Q: What surface does this minibinder cover on its target, a cold-shock protein from Bacteroidota?

A: It lies across several strands and their adjoining loops, where histidines and isoleucines sit among charged side chains. The structures and binding outcomes described here are all computed, not measured.

Q: The target's sequence is: MRKGTVIAYNTKIGHGIIKDTNNQKIKFHLESKEQVSRLDFVQFDIAFVNGSLRAVDVSKIHDSEVISLK

The starting binder, 93 residues long, is: SIFADEKAYELAGQLMDIFALLAEGKDREAKKVANKFFKDLGKVEERLYESENGRELMRIVLEMMGNPNADYKELRREAKRLREKIEREKRNQ

The two are predicted to dock like this:
Amino acid sequence: MRKGTVIAYNTKIGHGIIKDTNNQKIKFHLESKEQVSRLDFVQFDIAFVNGSLRAVDVSKIHDSEVISLK
Amino acid sequence: SIFADEKAYELAGQLMDIFALLAEGKDREAKKVANKFFKDLGKVEERLYESENGRELMRIVLEMMGNPNADYKELRREAKRLREKIEREKRNQ
């Protein structure tokens, strides 16, 4: 399981970009209006979707868990 | 790259449809077109960076995803101008 920051997300279409801890940019898609926003810390897995790598199972990391990363 | 320009042309048309729907407040319809767009984009995205026009398409995509105050009428015009530029360059080859 990987961790990163949401650097872009359009709530109307449900598509966004995560920057992981290695500065890699990974796209993700959420089916409904989601509880993620730009600058949220998230955890996710990588999957091969439609010929490209995507972030899947994206979920927000609580602030207390983010503090432990320092 | 002829391939990158052809794909940028096709994808810009889908972007124009998405932006028109978003500008009209038809978010549900825009999401459906966007889902297909991102599926098609994922197949060719790496190749798009081979050309200036493909990189311009990606700039418009990133603006759509990253600007909460995006002007979708203006983004539609940008996508239309990109298509017209590709058409002109094709006629000059």

Each variant alters the working design, the best binder so far. What happens with Asn35 to Tyr and Gly42 to Asp, both in helix 2?

A: Predicted binding is reduced. Asp42 gains a salt bridge to the target's Arg54, but Tyr35 only rests against target His29, whereas Asn35 hydrogen-bonds to both His15 and His29. The binder's Lys31 and Phe38 also lose hydrogen bonds, and these losses seem to outweigh the new charge pair.

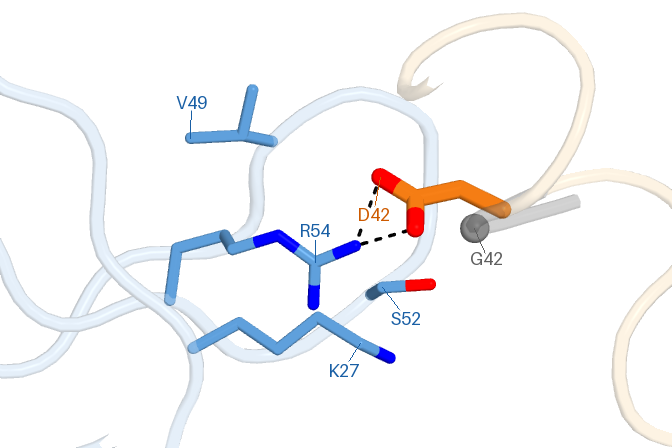
Gly42 to Asp, with the old residue in gray, the new in orange, and target residues including Lys27, Ser52 and Arg54 in blue. Dashes in these pictures mark polar contacts in a single prediction; the discussion ignores those that don't recur across predictions.

Q: What about Phe38 to Glu in helix 2, with Met65 to Ile in helix 3?

A: Computed binding goes down sharply, and no reliable bound arrangement emerges. In the working design, Phe38 lies against target His15, and Met65 covers His15, Gly16 and Ile17. A charge and a shorter, branched side chain could each spoil this packing.

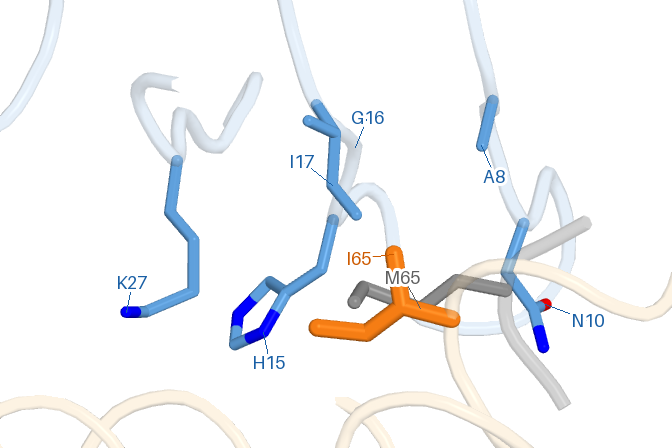
Met65 to Ile, shown with target His15, Gly16 and Ile17.

Q: And Ala34 to Ser in helix 2, with Met64 to Thr in helix 3?

A: Predicted binding is greatly reduced, leaving the binder's placement uncertain. Both original residues touch the target's Ile13. Hydroxyl groups probably make poor neighbors for that hydrophobic side chain, though neither replacement can be blamed individually.

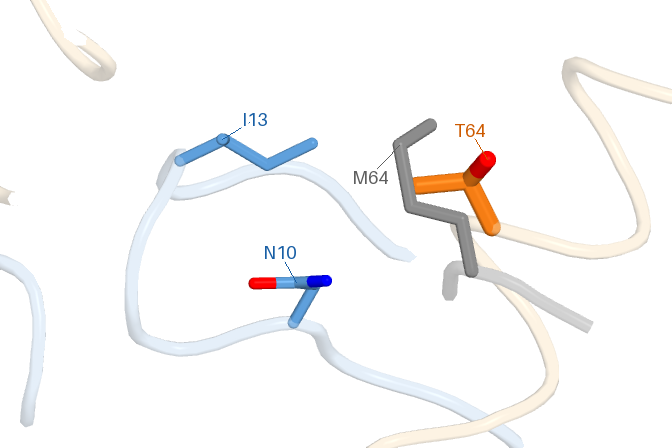
Met64 to Thr, with target Asn10 and Ile13.

Q: Suppose Asn35 to Tyr comes with Asp27 to Glu, also in helix 2?

A: Computed binding goes down. Either acid at binder position 27 lies against target Lys12. Tyr35 again gives up the hydrogen bonds to the target's histidines, while binder Lys31 loses its bonds to the target backbone and Phe38 its backbone bond to target Arg54. The same losses in both Tyr35 variants point to the bulky ring as the likely cause.

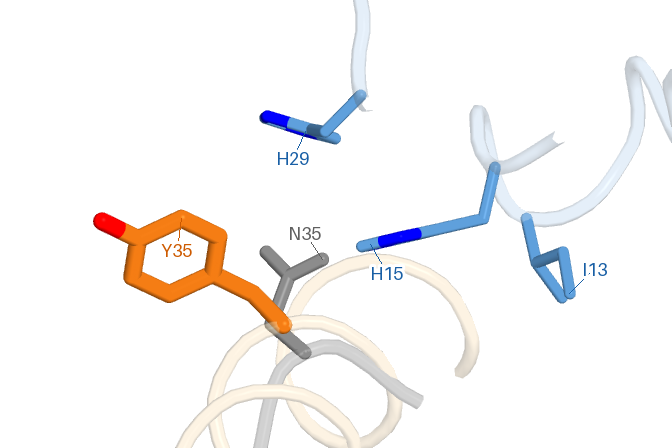
Asn35 to Tyr, with target Ile13, His15 and His29.

Q: How does Asp27 to Glu fare alongside Met64 to Phe?

A: Predicted binding is essentially unchanged, so neither is kept. Like methionine, Phe64 touches target Ile13 and hydrogen-bonds through its backbone to Asn10. The binder's Met65 and Pro68 pick up contacts without evident benefit. Position 64 appears to accept another large hydrophobic residue.

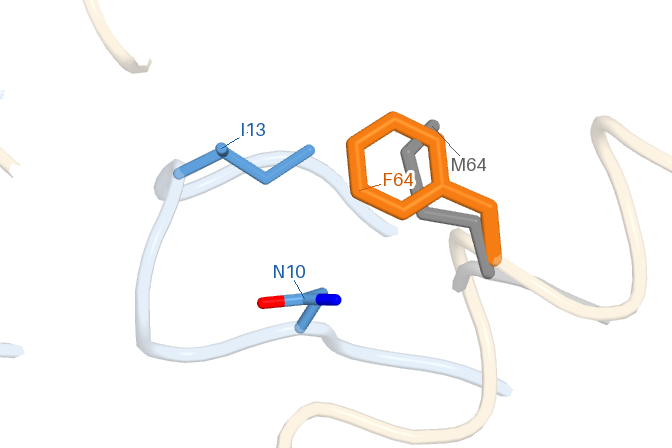
Met64 to Phe, with target Asn10 and Ile13.

Q: What do Lys43 to Arg and Glu45 to Arg do in helix 2?

A: They send computed binding far down, with no dependable model of the complex. Lys43 only grazes target Asn50, but Glu45 forms a salt bridge with target Lys27. Reversing that charge would put two positive groups together, making it the likelier culprit.

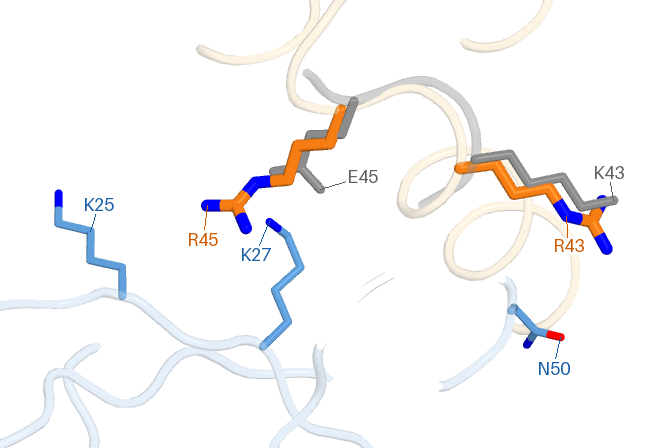
Glu45 to Arg and Lys43 to Arg, overlaid on the earlier design's pose, with target Lys25, Lys27 and Asn50.

Q: How about Leu22 to Phe in helix 1, plus Gly42 to Leu?

A: Predicted binding is much reduced, and the binder has no clear placement. Leu22 normally fits against target Lys12 and Ile13, while Gly42 skims the stretch around Asn50 and Arg54. Both replacements add bulk, so crowding at either site is plausible.

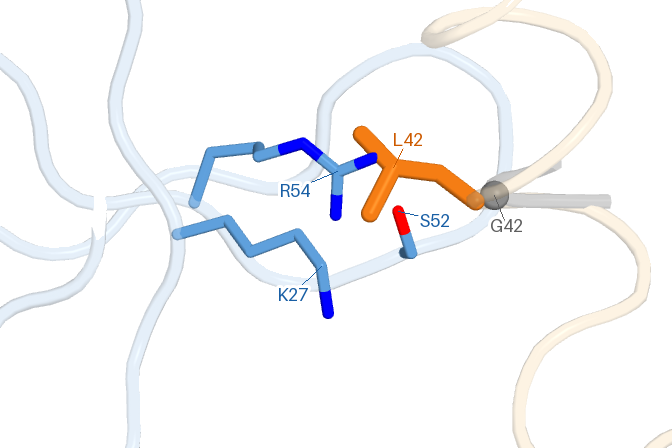
Gly42 to Leu, overlaid on the earlier design's pose, with target Lys27, Ser52 and Arg54.

Q: What comes of Asn35 to Arg with Phe38 to Met?

A: Computed binding goes down steeply, and the new contacts cannot be trusted. Both original residues engage target His15, one by a hydrogen bond and one by packing. Long, flexible side chains may be poor substitutes for a compact amide and a flat ring.

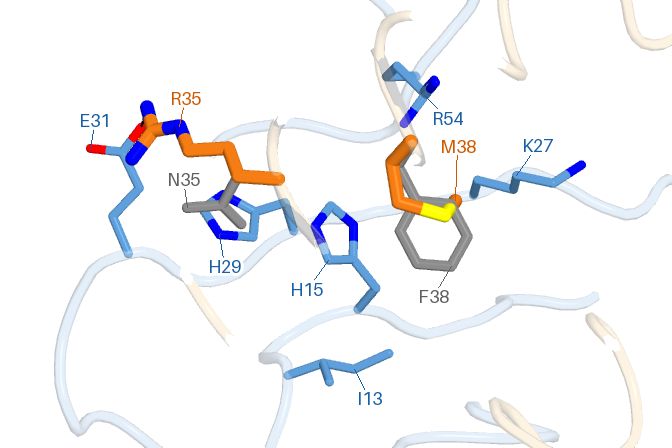
Phe38 to Met and Asn35 to Arg, with target His15, His29 and Arg54.

Q: And Lys31 to Glu in helix 2, with Val61 to Thr in helix 3?

A: Predicted binding is improved, and both enter the working design. The binder's Lys31 hydrogen-bonds to the backbone of target Leu30 and Glu31. The glutamate replacing it stays against target Ile13 but instead hydrogen-bonds to His29 and forms a salt bridge with Lys33. That pairing plausibly explains the gain, although position 61, which has no lasting target contact either way, could help indirectly.

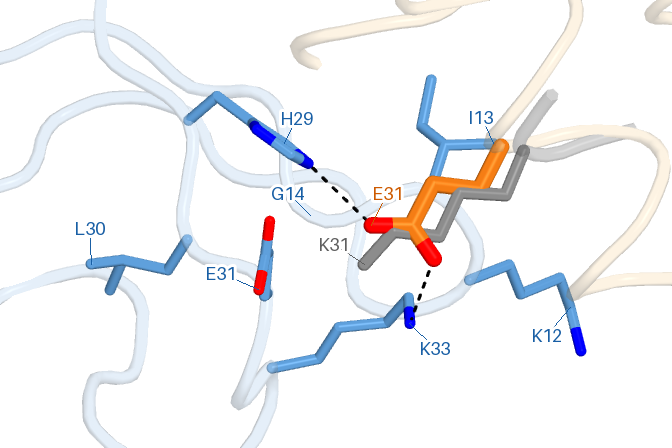
Lys31 to Glu, with target Ile13, His29, Glu31 and Lys33.

Q: From there, what about Leu22 to Gln and Phe38 to Tyr?

A: There is a large reduction in predicted binding, with no convincing complex. Glutamine puts a polar group where leucine meets target Lys12 and Ile13. Tyrosine adds a hydroxyl to a ring that now lies against target His15 and Lys27, perhaps without room to spare. Either could be responsible.

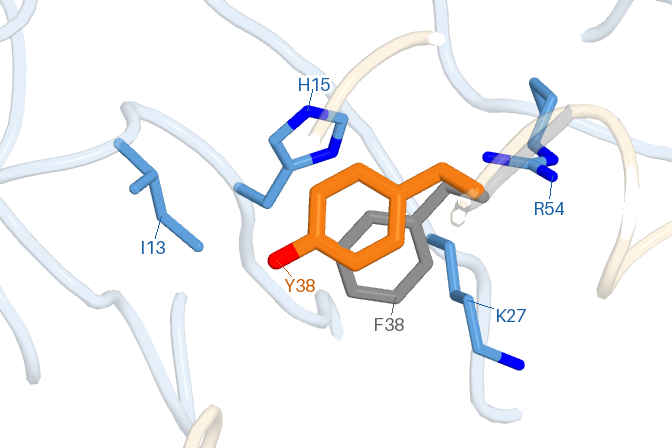
Phe38 to Tyr, overlaid on the earlier design's pose, with target His15, Lys27 and Arg54.

Q: What follows from Ala34 to Phe and Lys39 to Met, both in helix 2?

A: Computed binding goes down a long way, and the bound geometry is unresolved. Ala34 sits against target Ile13, and Lys39 against Asn50. A phenyl ring may not fit where a methyl group does, though Met39 could contribute too.

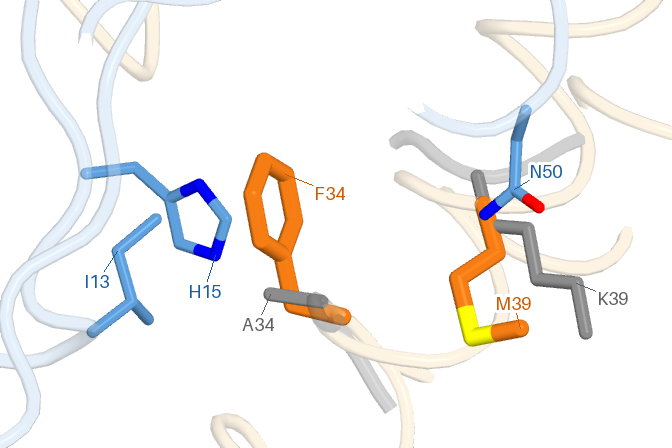
Ala34 to Phe and Lys39 to Met, with target Ile13, His15 and Asn50.

Q: What if Lys39 to Thr is paired with Lys36 to Asp in the same helix?

A: Computed binding goes up, and both are carried forward. Thr39 touches target Asn50 as lysine does, position 36 makes no stable contact before or after, and binder Asn35 loses its hydrogen bond to target His29. These contacts don't explain the gain. Less positive charge may suit a target surface bearing several basic residues.

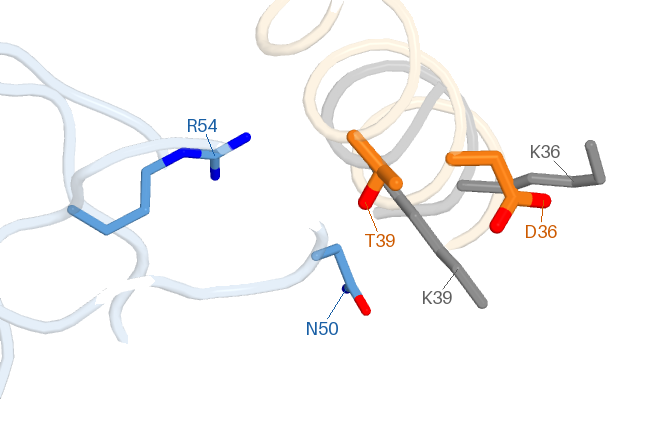
Lys39 to Thr and Lys36 to Asp, with target Asn50 and Arg54.

Q: How does the reversal, Thr39 to Lys, do with Gly42 to Asp?

A: Predicted binding is about level, so the working design stands. Either residue at 39 touches target Asn50. Where glycine brushes target Gly51 and Ser52, Asp42 leans on Ser52 and forms salt bridges with Lys27 and Arg54. The replacements may offset each other, or the bridges may barely repay the cost of stripping water from the charges.

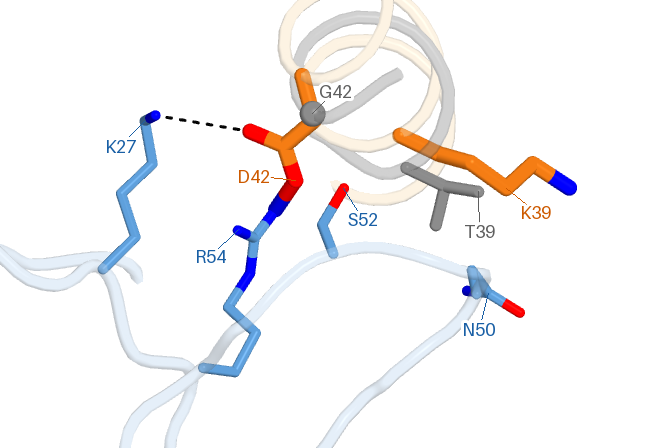
Gly42 to Asp and Thr39 to Lys, with target Lys27, Asn50, Ser52 and Arg54.

Q: What about Met16 to Glu in helix 1, with Lys43 to Val?

A: Predicted binding is improved, and the working design takes both. Position 16 has no persistent target contact, and Val43, like lysine, hardly reaches target Asn50. Binder Pro68 gains contact with target Asn10, while target Lys12 loses a salt bridge to binder Asp27 and contact with Tyr72. The contacts offer no clear explanation, but both replacements again make the binder more negative.

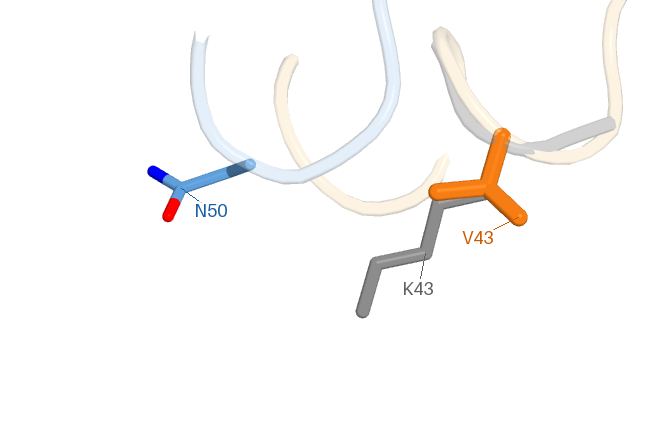
Lys43 to Val, with target Asn50.

Q: And the binder's Glu31 to Ile, with Tyr72 to Trp in helix 4?

A: Computed binding goes down heavily, with no well-defined placement. Isoleucine cannot supply glutamate's bonds to target His29 and Lys33, and tryptophan may not reproduce Tyr72's hydrogen bond to target Asn10. Their separate costs are unknown.

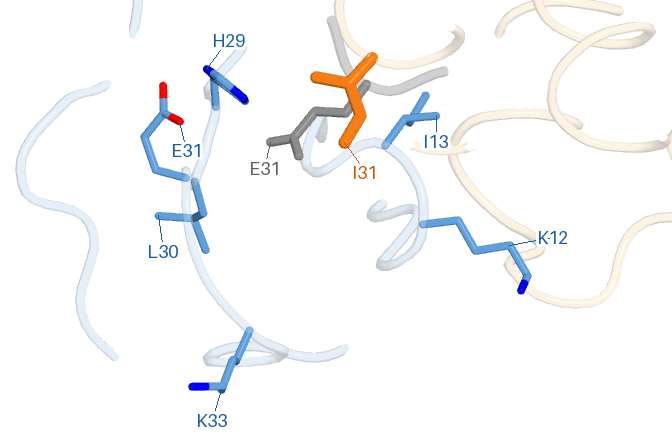
Binder Glu31 to Ile, with target Ile13, His29 and Lys33.

Q: What happens with Ala30 to Leu in helix 2 and Pro68 to His in a loop?

A: Predicted binding is strongly reduced. His68 keeps proline's contact with target Asn10. Leu30 presses on target Ile13, which alanine scarcely reaches, and binder Phe38 now touches it too. However, binder Glu31 loses its contact with Ile13 and its bond to His29, and Asp27 leaves target Lys12. The larger leucine may displace useful neighbors, though His68 cannot be ruled out.

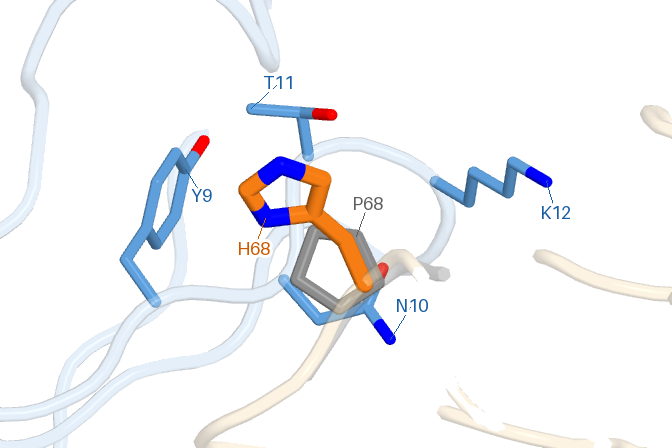
Pro68 to His, with target Tyr9, Asn10, Thr11 and Lys12.

Q: How do Thr39 to Lys and Gly42 to Asp fare on the present working design?

A: This time computed binding goes down. Lys39 keeps the contact with target Asn50, and Asp42 again bridges to Lys27 and Arg54, but binder Phe38 loses its backbone hydrogen bond to Arg54. Aspartate may compete for that arginine here, suggesting that a replacement's value depends on the surrounding sequence.

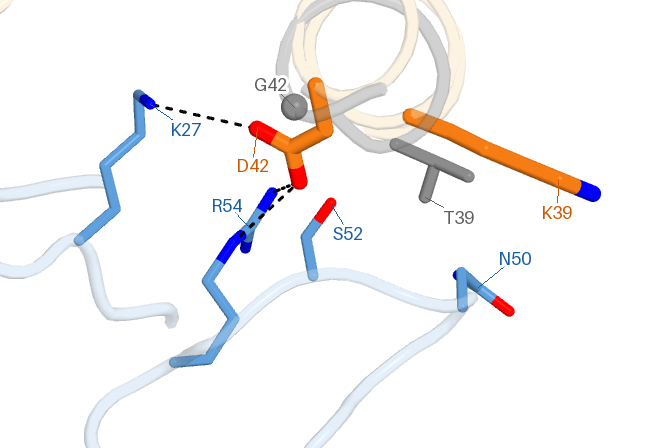
Gly42 to Asp and Thr39 to Lys, with target Lys27, Asn50, Ser52 and Arg54.

Q: Which design is best overall?

A: The one combining Met16 to Glu, Lys31 to Glu, Lys36 to Asp, Lys39 to Thr, Lys43 to Val and Val61 to Thr. Its predicted binding is greatly improved over the start, and its interface is modelled with confidence. Its sequence is: SIFADEKAYELAGQLEDIFALLAEGKDREAEKVANDFFTDLGVVEERLYESENGRELMRITLEMMGNPNADYKELRREAKRLREKIEREKRNQ

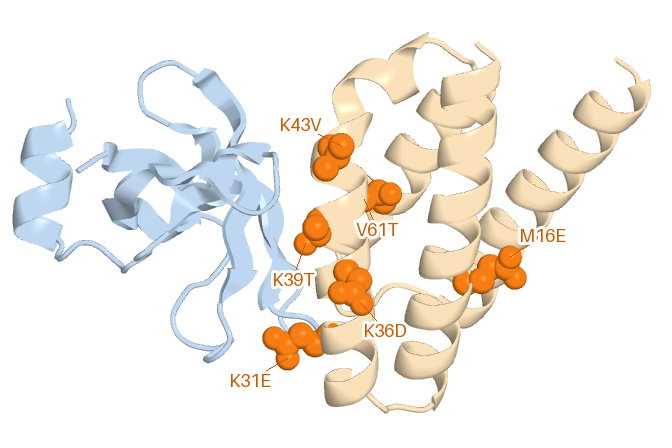
The final complex, with the target in pale blue, the binder in pale orange, and side chains that differ from the start as orange spheres.

Q: So what does this target want from a binder?

A: The predictions favor hydrophobic cover for the target's Ile13 and His15, supplied by the binder's Leu22, a small Ala34, Phe38, Met65, and methionine or phenylalanine at 64. Around that center they favor well-placed polar partners: binder Glu31 for target His29 and Lys33, Asn35 for His15, Glu45 for Lys27, and Tyr72 for Asn10. Every improving variant also removes lysine from helix 2, which suggests a preference for less positive charge there.

Because the replacements come in pairs, individual preferences remain inferences. The predictions argue against polar groups in the hydrophobic center, extra bulk at binder positions 30, 34 and 35, and a positive charge at 45. They also give no reason to replace Gly42, since no variant with aspartate there comes out ahead, despite its salt bridges.